The site on this target, a KEOPS complex subunit from Candidatus Thermoplasmatota, poses an awkward chemical problem. It spans a helix, several strands and their loops, with acidic and basic side chains mingled among a few hydrophobic ones. A binder has to cover that surface while giving the polar groups it buries something in return for their lost water.

The target sequence: MRSAVIEIEFEERKDLDIIFRSVKPEVEKEIPKTKVSIEKIDNKMMILRIESKDTSSLRAACNSFLRWIETARSVKEVIEVEDN

The starting antibody Fv: VH: DVQLQESGPSLVKPSQTLSLTCSVTGDSIENHQMSWIRKFPGNRLEYMGYVLSDRDINYNPSLKSRISITRDTSKNQYYLDLNSVTTEDTATYYCANGSGEYWGQGTLVTVSA VL: DIVLTQSPATLSVTPGNSVSLSCRASQSVSSLLHWYQQKSHESPRLLIKAASKLVSGIPSRFSGSGSGTDFTLSINSVETEDFGMYFCQQIYSFNKTFGGGTKLEIK

Predicted starting complex, target first:
Amino acid sequence: MRSAVIEIEFEERKDLDIIFRSVKPEVEKEIPKTKVSIEKIDNKMMILRIESKDTSSLRAACNSFLRWIETARSVKEVIEVEDN
Amino acid sequence: DVQLQESGPSLVKPSQTLSLTCSVTGDSIENHQMSWIRKFPGNRLEYMGYVLSDRDINYNPSLKSRISITRDTSKNQYYLDLNSVTTEDTATYYCANGSGEYWGQGTLVTVSA
Amino acid sequence: DIVLTQSPATLSVTPGNSVSLSCRASQSVSSLLHWYQQKSHESPRLLIKAASKLVSGIPSRFSGSGSGTDFTLSINSVETEDFGMYFCQQIYSFNKTFGGGTKLEIK
Repeated sequence: MRSAVIEIEFEERKDLDIIFRSVKPEVEKEIPKTKVSIEKIDNKMMILRIESKDTSSLRAACNSFLRWIETARSVKEVIEVEDN
Repeated sequence: DVQLQESGPSLVKPSQTLSLTCSVTGDSIENHQMSWIRKFPGNRLEYMGYVLSDRDINYNPSLKSRISITRDTSKNQYYLDLNSVTTEDTATYYCANGSGEYWGQGTLVTVSA
Repeated sequence: DIVLTQSPATLSVTPGNSVSLSCRASQSVSSLLHWYQQKSHESPRLLIKAASKLVSGIPSRFSGSGSGTDFTLSINSVETEDFGMYFCQQIYSFNKTFGGGTKLEIK
């Protein structure tokens, strides 16, 4: 088993909450060979725990979730611009 | 003003299943990782597991063959089932959120013939 | 599993003096360690999040430090209300294990 813990700090609680809500559904999906957990800490930090059978599965999962986090941030920015 | 409350039997016979309910008010359980913890006589705490969603559940390996944690979001409740109990399962059982900010008052469950 | 070893098991102190409680992890947990207080007949109360972050409403005489494997909870000028059990918990792994506890008692 191979594991990673990804810690992401946010400057604002609003951004943490938005990203958390956007990523949580992806964590809840079954991923072959991989277990994932997501949690908020202190209104400023998000923790993503990933455990996989092998290194390639772990790398794929880490990259996938980091990409999802980036996509959620980008969608948030488009929505805020259009509402203004 | 999130509040958690455990409910269930205070006495269970050996070999039976211990079943507890945690009722949550003040926020949706979907916003939190929800966990069960127990305190043995002698003040030892044991993390039992958590539920984040119907497909994201994790158990303490020492309990994995006997434990089930489930939830019902429509009732804002989550549940503990511990199968095949022995007197060594006598403890105060707590529900809590994953970050440890909110705890129930705890319920003492005694396993005895 | 990550084992947390708390020391000392019992600490006797005169109110007004300062104390430090130790929690040592069997492997690195980064800064992902919480500290709790539990008084008789009460539920655990979160004091410190993530090694050093004081929880809102907790007196400032409590502080936490450390990272990796070695963590310390400090109580500056212990008050009579502080007596009870203290536990550390790592939240690094899926199985969020607790330490064995330190009993803080009046000398």

Numbering runs sequentially along each chain, with no antibody scheme applied. All the structures and changes in binding below come from computation, and none from measurement.

## Variant 1: heavy-chain Q33R, light-chain L32Y

Heavy-chain Gln33 rests against target Glu39, and light-chain Leu32 against target Ile47. With Q33R and L32Y, predicted affinity decreases sharply. The model cannot place this binder reliably, so there are no new contacts to read. Both replacements are larger, and either might crowd the interface. The starting design remains the current lead.

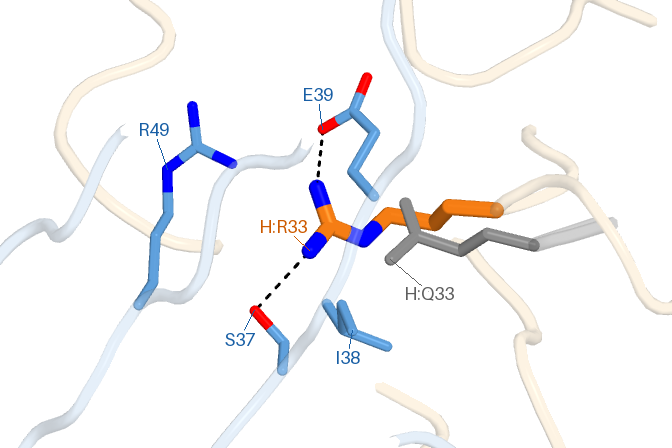
Heavy-chain Q33R with target Ser37, Ile38, Glu39 and Arg49, showing the old side chain in gray, the new one in orange and the target's residues in blue. Only one of the repeated predictions is pictured each time, with dashes for its possible hydrogen bonds; some don't hold up in repeat predictions, and the text doesn't count them.

## Variant 2: heavy-chain N58D and E101G

Heavy-chain Asn58 only grazes target Lys35, while Glu101 in CDR-H3 makes no lasting contact. After N58D and E101G, predicted affinity increases, and both swaps are kept. Asp58 packs against Lys35 and forms a salt bridge with it; Gly101 stays out of contact. Trading an amide for a similarly sized carboxylate beside a lysine is the likelier explanation, although the swaps are not tested separately.

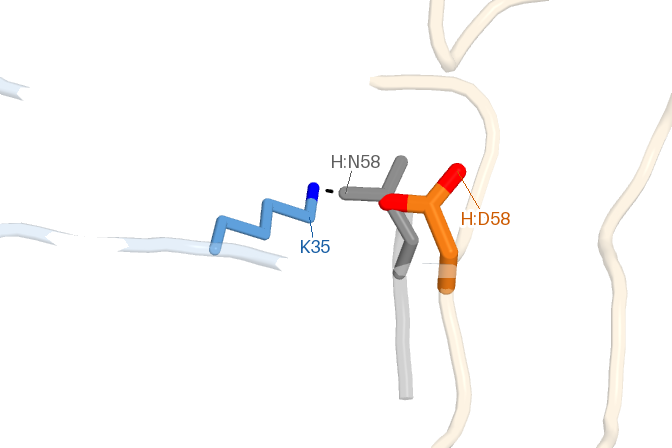
Heavy-chain N58D beside target Lys35.

## Variant 3: heavy-chain D27Y and Q33Y

Heavy-chain Asp27 brushes target Arg13, and Gln33 both packs on target Glu39 and hydrogen-bonds to the Lys40 backbone. Making both tyrosine decreases predicted affinity. Tyr27 finds no steady partner, and Tyr33 keeps the packing but loses the hydrogen bond. A rigid ring may be unable to reach the strand as glutamine's flexible amide does.

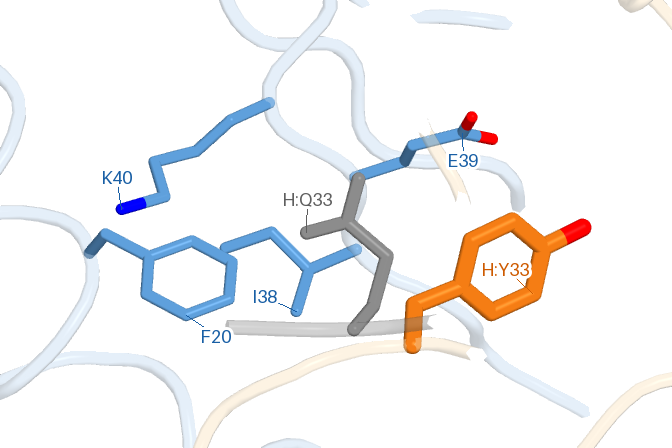
Heavy-chain Q33Y near target Phe20, Ile38, Glu39 and Lys40.

## Variant 4: heavy-chain N31D and L52F

Heavy-chain Asn31 makes a backbone hydrogen bond with target Lys40, and Leu52 lies against target Phe20, Lys24, Val27 and Ile38. Predicted affinity increases with N31D and L52F, making this the current lead.

The pose shifts. Asp31 packs on Phe20 and forms a salt bridge with Lys24, while Phe52 covers Phe20, Lys24 and Ile38. Heavy-chain Gln33 and Tyr50 gain hydrogen bonds to target Ser37. The pair plausibly suits both parts of the lysine, with an acid for its charged tip and a ring for its hydrocarbon stem.

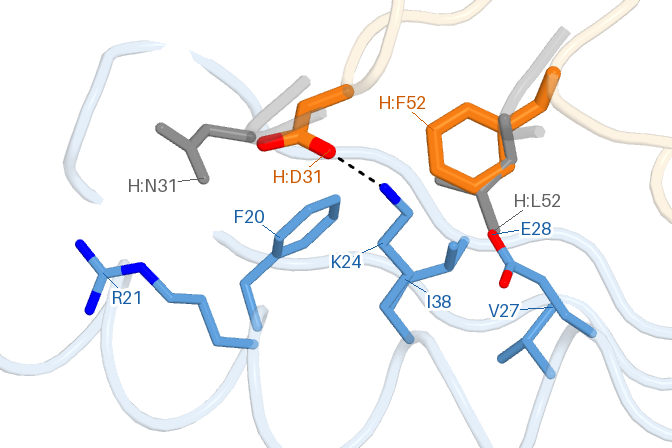
Heavy-chain L52F and N31D with target Phe20, Arg21, Lys24 and Ile38.

## Variant 5: light-chain Y92F and S93G

Light-chain Tyr92 packs on target Val5 and hydrogen-bonds through its backbone to target Arg49, which Ser93 just skims. Y92F with S93G leaves predicted affinity essentially unchanged, so the current lead stands. Phe92 keeps both contacts, and Gly93 makes a backbone hydrogen bond to Arg49. This stretch appears to work through its ring and main chain, with little need for either hydroxyl.

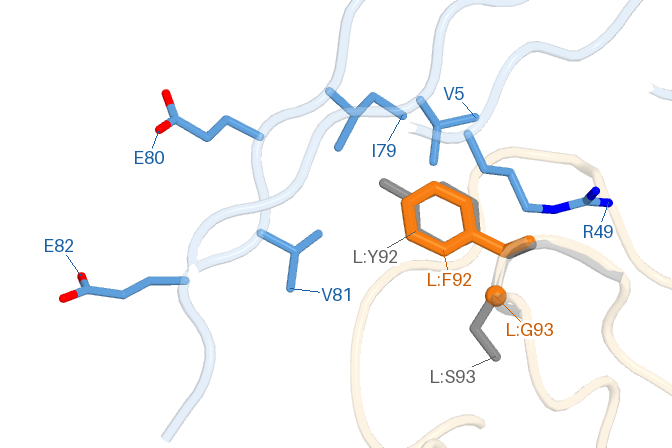
Light-chain Y92F and S93G near target Val5, Arg49 and Glu80.

## Variant 6: heavy-chain F52P, light-chain Y92F

Heavy-chain Phe52 covers target Phe20, Lys24 and Ile38, and light-chain Tyr92 meets target Val5 and Arg49. Combining F52P with Y92F brings a large decrease in predicted affinity. Phe92 again keeps its contacts, but Pro52 merely brushes target Glu28, and the hydrogen bonds from heavy-chain Gln33 and Tyr50 to target Ser37 disappear. Proline is the probable cause, since it removes the aromatic surface and constrains the loop.

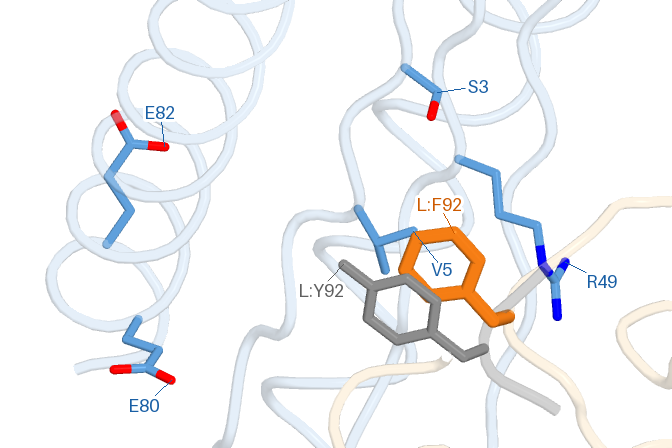
Light-chain Y92F with target Val5, Arg49 and Glu80.

## Variant 7: heavy-chain H32D and I57N

Heavy-chain His32 has no regular target partner, and Ile57 makes a backbone hydrogen bond with target Lys35. With H32D and I57N, predicted affinity increases, and both pass into the current lead.

Their own contacts do not explain this: Asp32 sits near the like charge of target Glu39, and Asn57 hardly meets Lys35. Elsewhere, heavy-chain Ser53 gains a hydrogen bond to target Glu28, and light-chain Lys53 packs on target Asp42, so the benefit may be indirect.

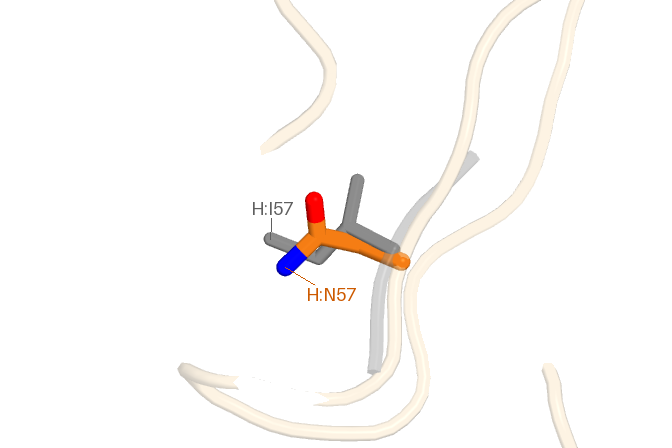
Heavy-chain I57N, with no target residue near enough to be drawn.

## Variant 8: heavy-chain N57E and D58Q

Heavy-chain Asn57 grazes target Lys35, and Asp58 holds a salt bridge to it. N57E and D58Q move the negative charge back one position, and predicted affinity decreases steeply. Glu57 has no steady contact, while Gln58 packs on Lys35 and offers only a neutral hydrogen bond. The acid's placement seems to matter, though Glu57 could also disturb the loop: heavy-chain Ser53 loses its hydrogen bond to target Glu28.

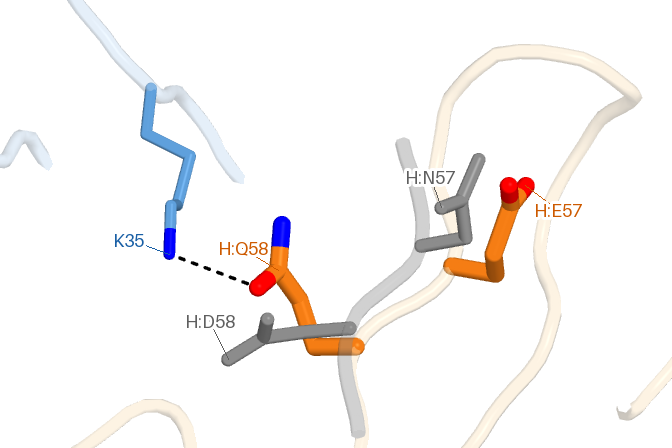
Heavy-chain D58Q and N57E beside target Lys35.

## Variant 9: heavy-chain D31N and F52L

In the current lead, heavy-chain Asp31 packs on target Phe20 and forms salt bridges with Arg21, Lys24 and Lys40; Phe52 covers target Phe20, Lys24 and Ile38. Restoring the original residues through D31N and F52L decreases predicted affinity. Asn31 still touches Phe20 but replaces the salt bridges with a hydrogen bond to Lys24, and Leu52 packs on Lys24 alone. This supports the acid and ring as a pair without dividing the credit.

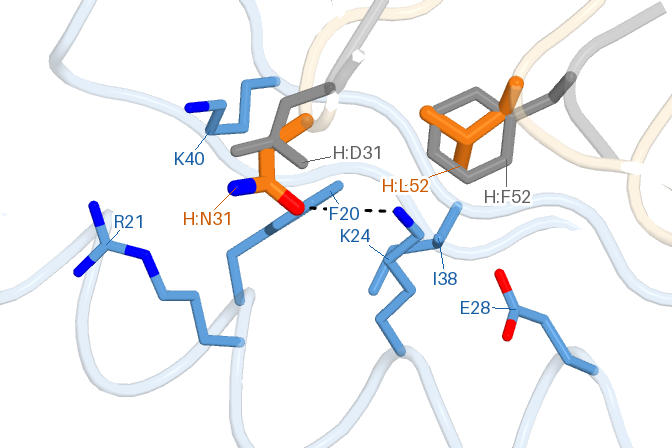
Heavy-chain D31N and F52L with target Phe20, Arg21, Lys24, Ile38 and Lys40.

## Variant 10: heavy-chain D31Y, light-chain K96R

Heavy-chain Asp31 engages the target's basic cluster, while light-chain Lys96 pairs with target Glu39 close to the like-charged Arg49. Predicted affinity decreases under D31Y and K96R. Arg96 reproduces the lysine's attraction and repulsion, whereas Tyr31 only packs on target Lys24. The missing salt bridges are the likelier cost.

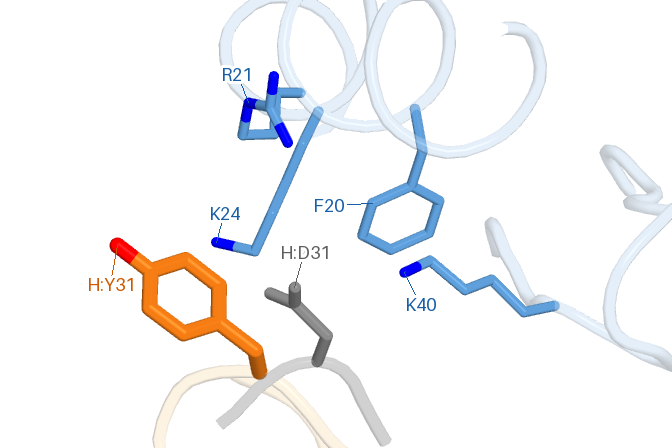
Heavy-chain D31Y among target Phe20, Arg21, Lys24 and Lys40.

## Variant 11: heavy-chain N57Y, light-chain K53N

Heavy-chain Asn57 skims target Lys35, and light-chain Lys53 packs on target Asp42 with a salt bridge. N57Y and K53N make no appreciable difference to predicted affinity and are not kept. Tyr57 remains peripheral. Asn53 still packs on Asp42 and hydrogen-bonds to target Lys44, which may offset the lost ion pair.

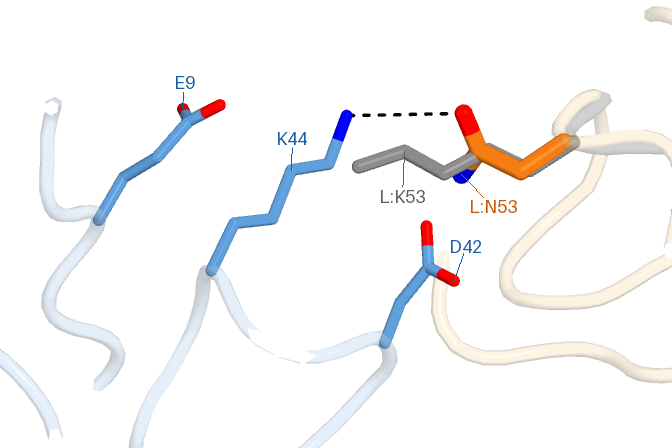
Light-chain K53N near target Glu9, Asp42 and Lys44.

## Variant 12: heavy-chain D31A, light-chain F94Y

Heavy-chain Asp31 faces the basic cluster, and light-chain Phe94 spreads across target Lys35, Val36, Ser37, Arg49 and Glu51. D31A with F94Y produces a large decrease in predicted affinity. The pose shifts, Ala31 loses steady contact, and Tyr94 only brushes Lys35, Arg49 and Glu51. The added hydroxyl may not fit, but the simultaneous loss of the acid prevents a separate verdict.

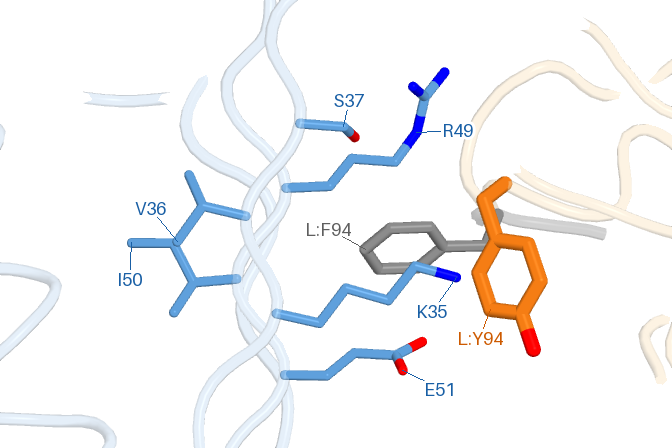
Light-chain F94Y by target Lys35, Val36, Ser37, Arg49 and Glu51.

## Variant 13: heavy-chain R55K and D58P

Heavy-chain Arg55 lies along target Glu28, Lys29 and Glu30, forming a salt bridge with the last, and Asp58 pairs with target Lys35. Predicted affinity decreases after R55K and D58P. Lys55 only packs on Glu30, and Pro58 is out of contact, so both ion pairs go. Lysine keeps the charge but may lack the reach and breadth of arginine's guanidinium.

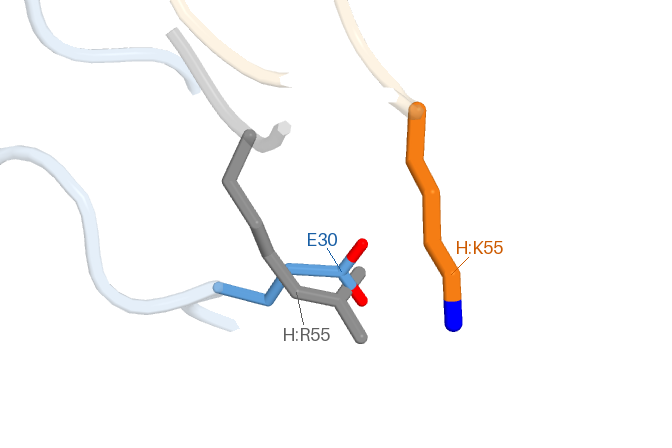
Heavy-chain R55K near target Glu30, with the old binder laid onto the new pose.

## Variant 14: heavy-chain D31N and F52Y

Heavy-chain Asp31 and Phe52 share target Phe20 and Lys24, with the acid also reaching Arg21 and Lys40, and the ring Ile38. The result of D31N and F52Y is a decrease in predicted affinity. Asn31 has no lasting contact, and Tyr52 keeps Phe20 and Lys24 but loses Ile38. Retaining a ring does not appear to make up for neutralizing the acid, though the hydroxyl may carry its own cost.

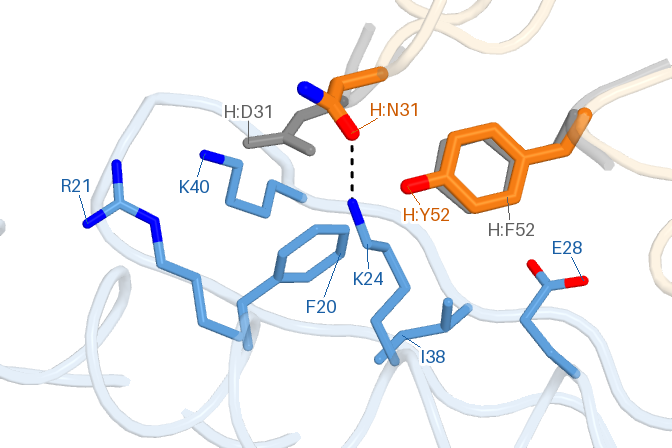
Heavy-chain F52Y and D31N with target Phe20, Arg21, Lys24, Ile38 and Lys40.

## Variant 15: heavy-chain Y50F, light-chain S30T

Heavy-chain Tyr50 hydrogen-bonds to target Ser37, and light-chain Ser30 to target Glu7. With the conservative swaps Y50F and S30T, predicted affinity decreases. Thr30 preserves its bond, but Phe50 scarcely reaches Ser37, and heavy-chain Asp56 loses its bond to the target Ile38 backbone. The Tyr50 hydroxyl probably helps hold CDR-H2 against this strand.

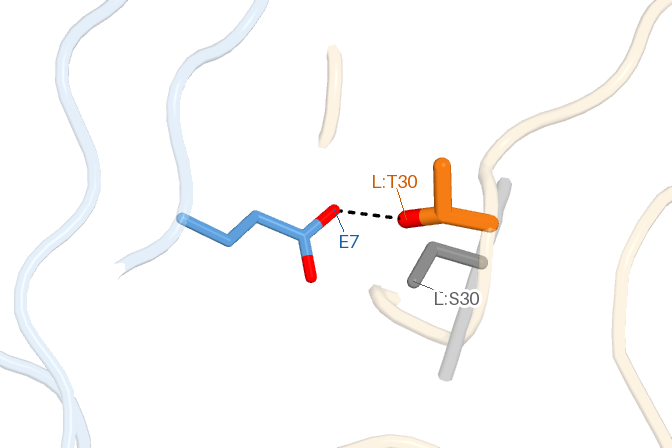
Light-chain S30T beside target Glu7.

## Variant 16: light-chain S30Q and Y92E

Light-chain Ser30 bonds to target Glu7, and Tyr92 contacts target Val5 and Arg49. S30Q together with Y92E decreases predicted affinity. Gln30 loses the hydrogen bond, perhaps being too long for a spot where serine and threonine both make it. Glu92 retains the packing and backbone bond, but a carboxylate is probably a poorer neighbor for valine than a ring.

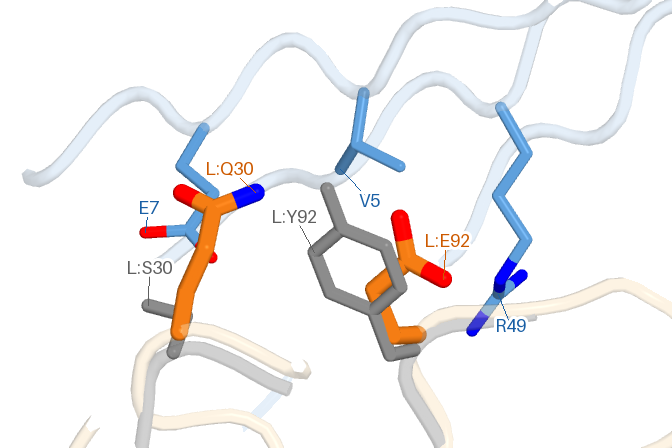
Light-chain Y92E and S30Q with target Val5, Glu7 and Arg49.

## Variant 17: heavy-chain D31A, light-chain S93Q

Heavy-chain Asp31 pairs with the basic cluster, and light-chain Ser93 makes a backbone hydrogen bond to target Arg49 in the current lead. Under D31A and S93Q, predicted affinity decreases sharply. Ala31 has no steady partner, Gln93 only grazes Arg49, and heavy-chain Tyr50 lets go of target Ser37. Two large losses with different companion swaps point to D31A, although it is never tested alone.

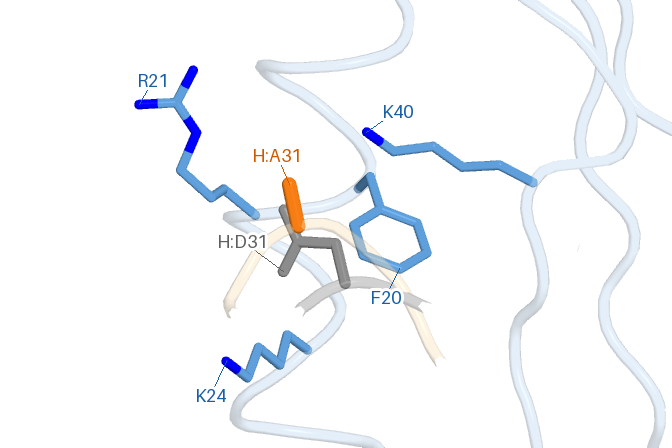
Heavy-chain D31A near target Phe20, Arg21, Lys24 and Lys40.

## Variant 18: heavy-chain F52K, light-chain L32M

Heavy-chain Phe52 covers target Phe20, Lys24 and Ile38, and light-chain Leu32 rests on target Glu7 and Ile47. F52K and L32M bring a steep decrease in predicted affinity. Met32 keeps the leucine's contacts. Lys52 loses the packing and puts positive charge beside Lys24, while heavy-chain Asp31 loses its salt bridges to target Arg21 and Lys24. Repulsion and lost hydrophobic cover are the likely causes.

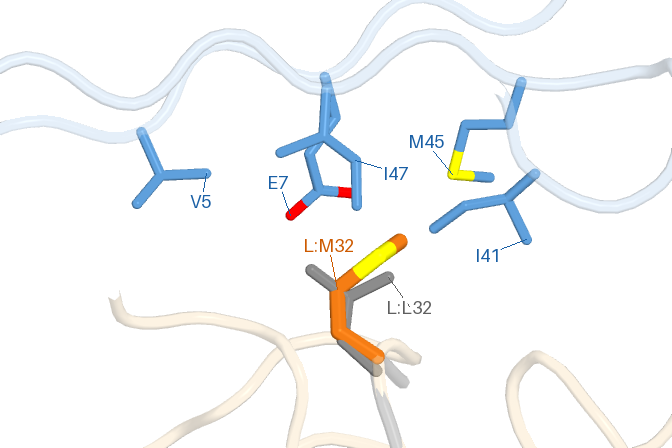
Light-chain L32M with target Val5, Glu7, Ile41 and Ile47.

## What this target wants from a binder

The best design overall is variant 7, carrying heavy-chain N31D, H32D, L52F, I57N, N58D and E101G. Its interface is modelled with confidence, and its predicted affinity is far higher than that of the starting design.

Its sequence: VH: DVQLQESGPSLVKPSQTLSLTCSVTGDSIEDDQMSWIRKFPGNRLEYMGYVFSDRDNDYNPSLKSRISITRDTSKNQYYLDLNSVTTEDTATYYCANGSGGYWGQGTLVTVSA VL: DIVLTQSPATLSVTPGNSVSLSCRASQSVSSLLHWYQQKSHESPRLLIKAASKLVSGIPSRFSGSGSGTDFTLSINSVETEDFGMYFCQQIYSFNKTFGGGTKLEIK

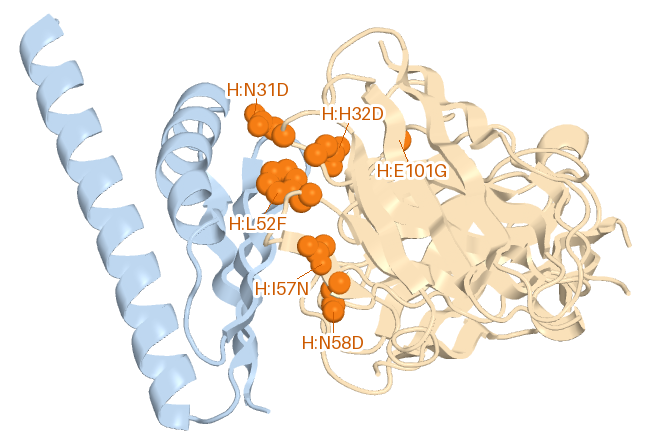
The whole final complex, with the target in pale blue, the binder in pale orange and the side chains that differ from the start as orange spheres.

On the heavy chain, the predictions favor aspartate at 31 for target Arg21, Lys24 and Lys40, and phenylalanine at 52 for the patch around target Phe20 and Ile38. They also favor aspartate at 58 for target Lys35, arginine at 55 for target Glu30, and the hydrogen bonds of Gln33 and Tyr50 to target Ser37.

On the light chain, they favor a small hydroxyl at 30 for target Glu7, an aliphatic side chain at 32 for target Ile47, and a ring at 92 for target Val5. Phe94 supplies broad packing, Lys96 pairs with target Glu39, and the backbone of 91 to 93 holds target Arg49.

Because every swap comes with a partner, these preferences are inferences. The predictions argue against removing the acids at heavy-chain 31 and 58, placing proline or positive charge at 52, adding bulk at 33, or stripping the hydroxyl from Tyr50.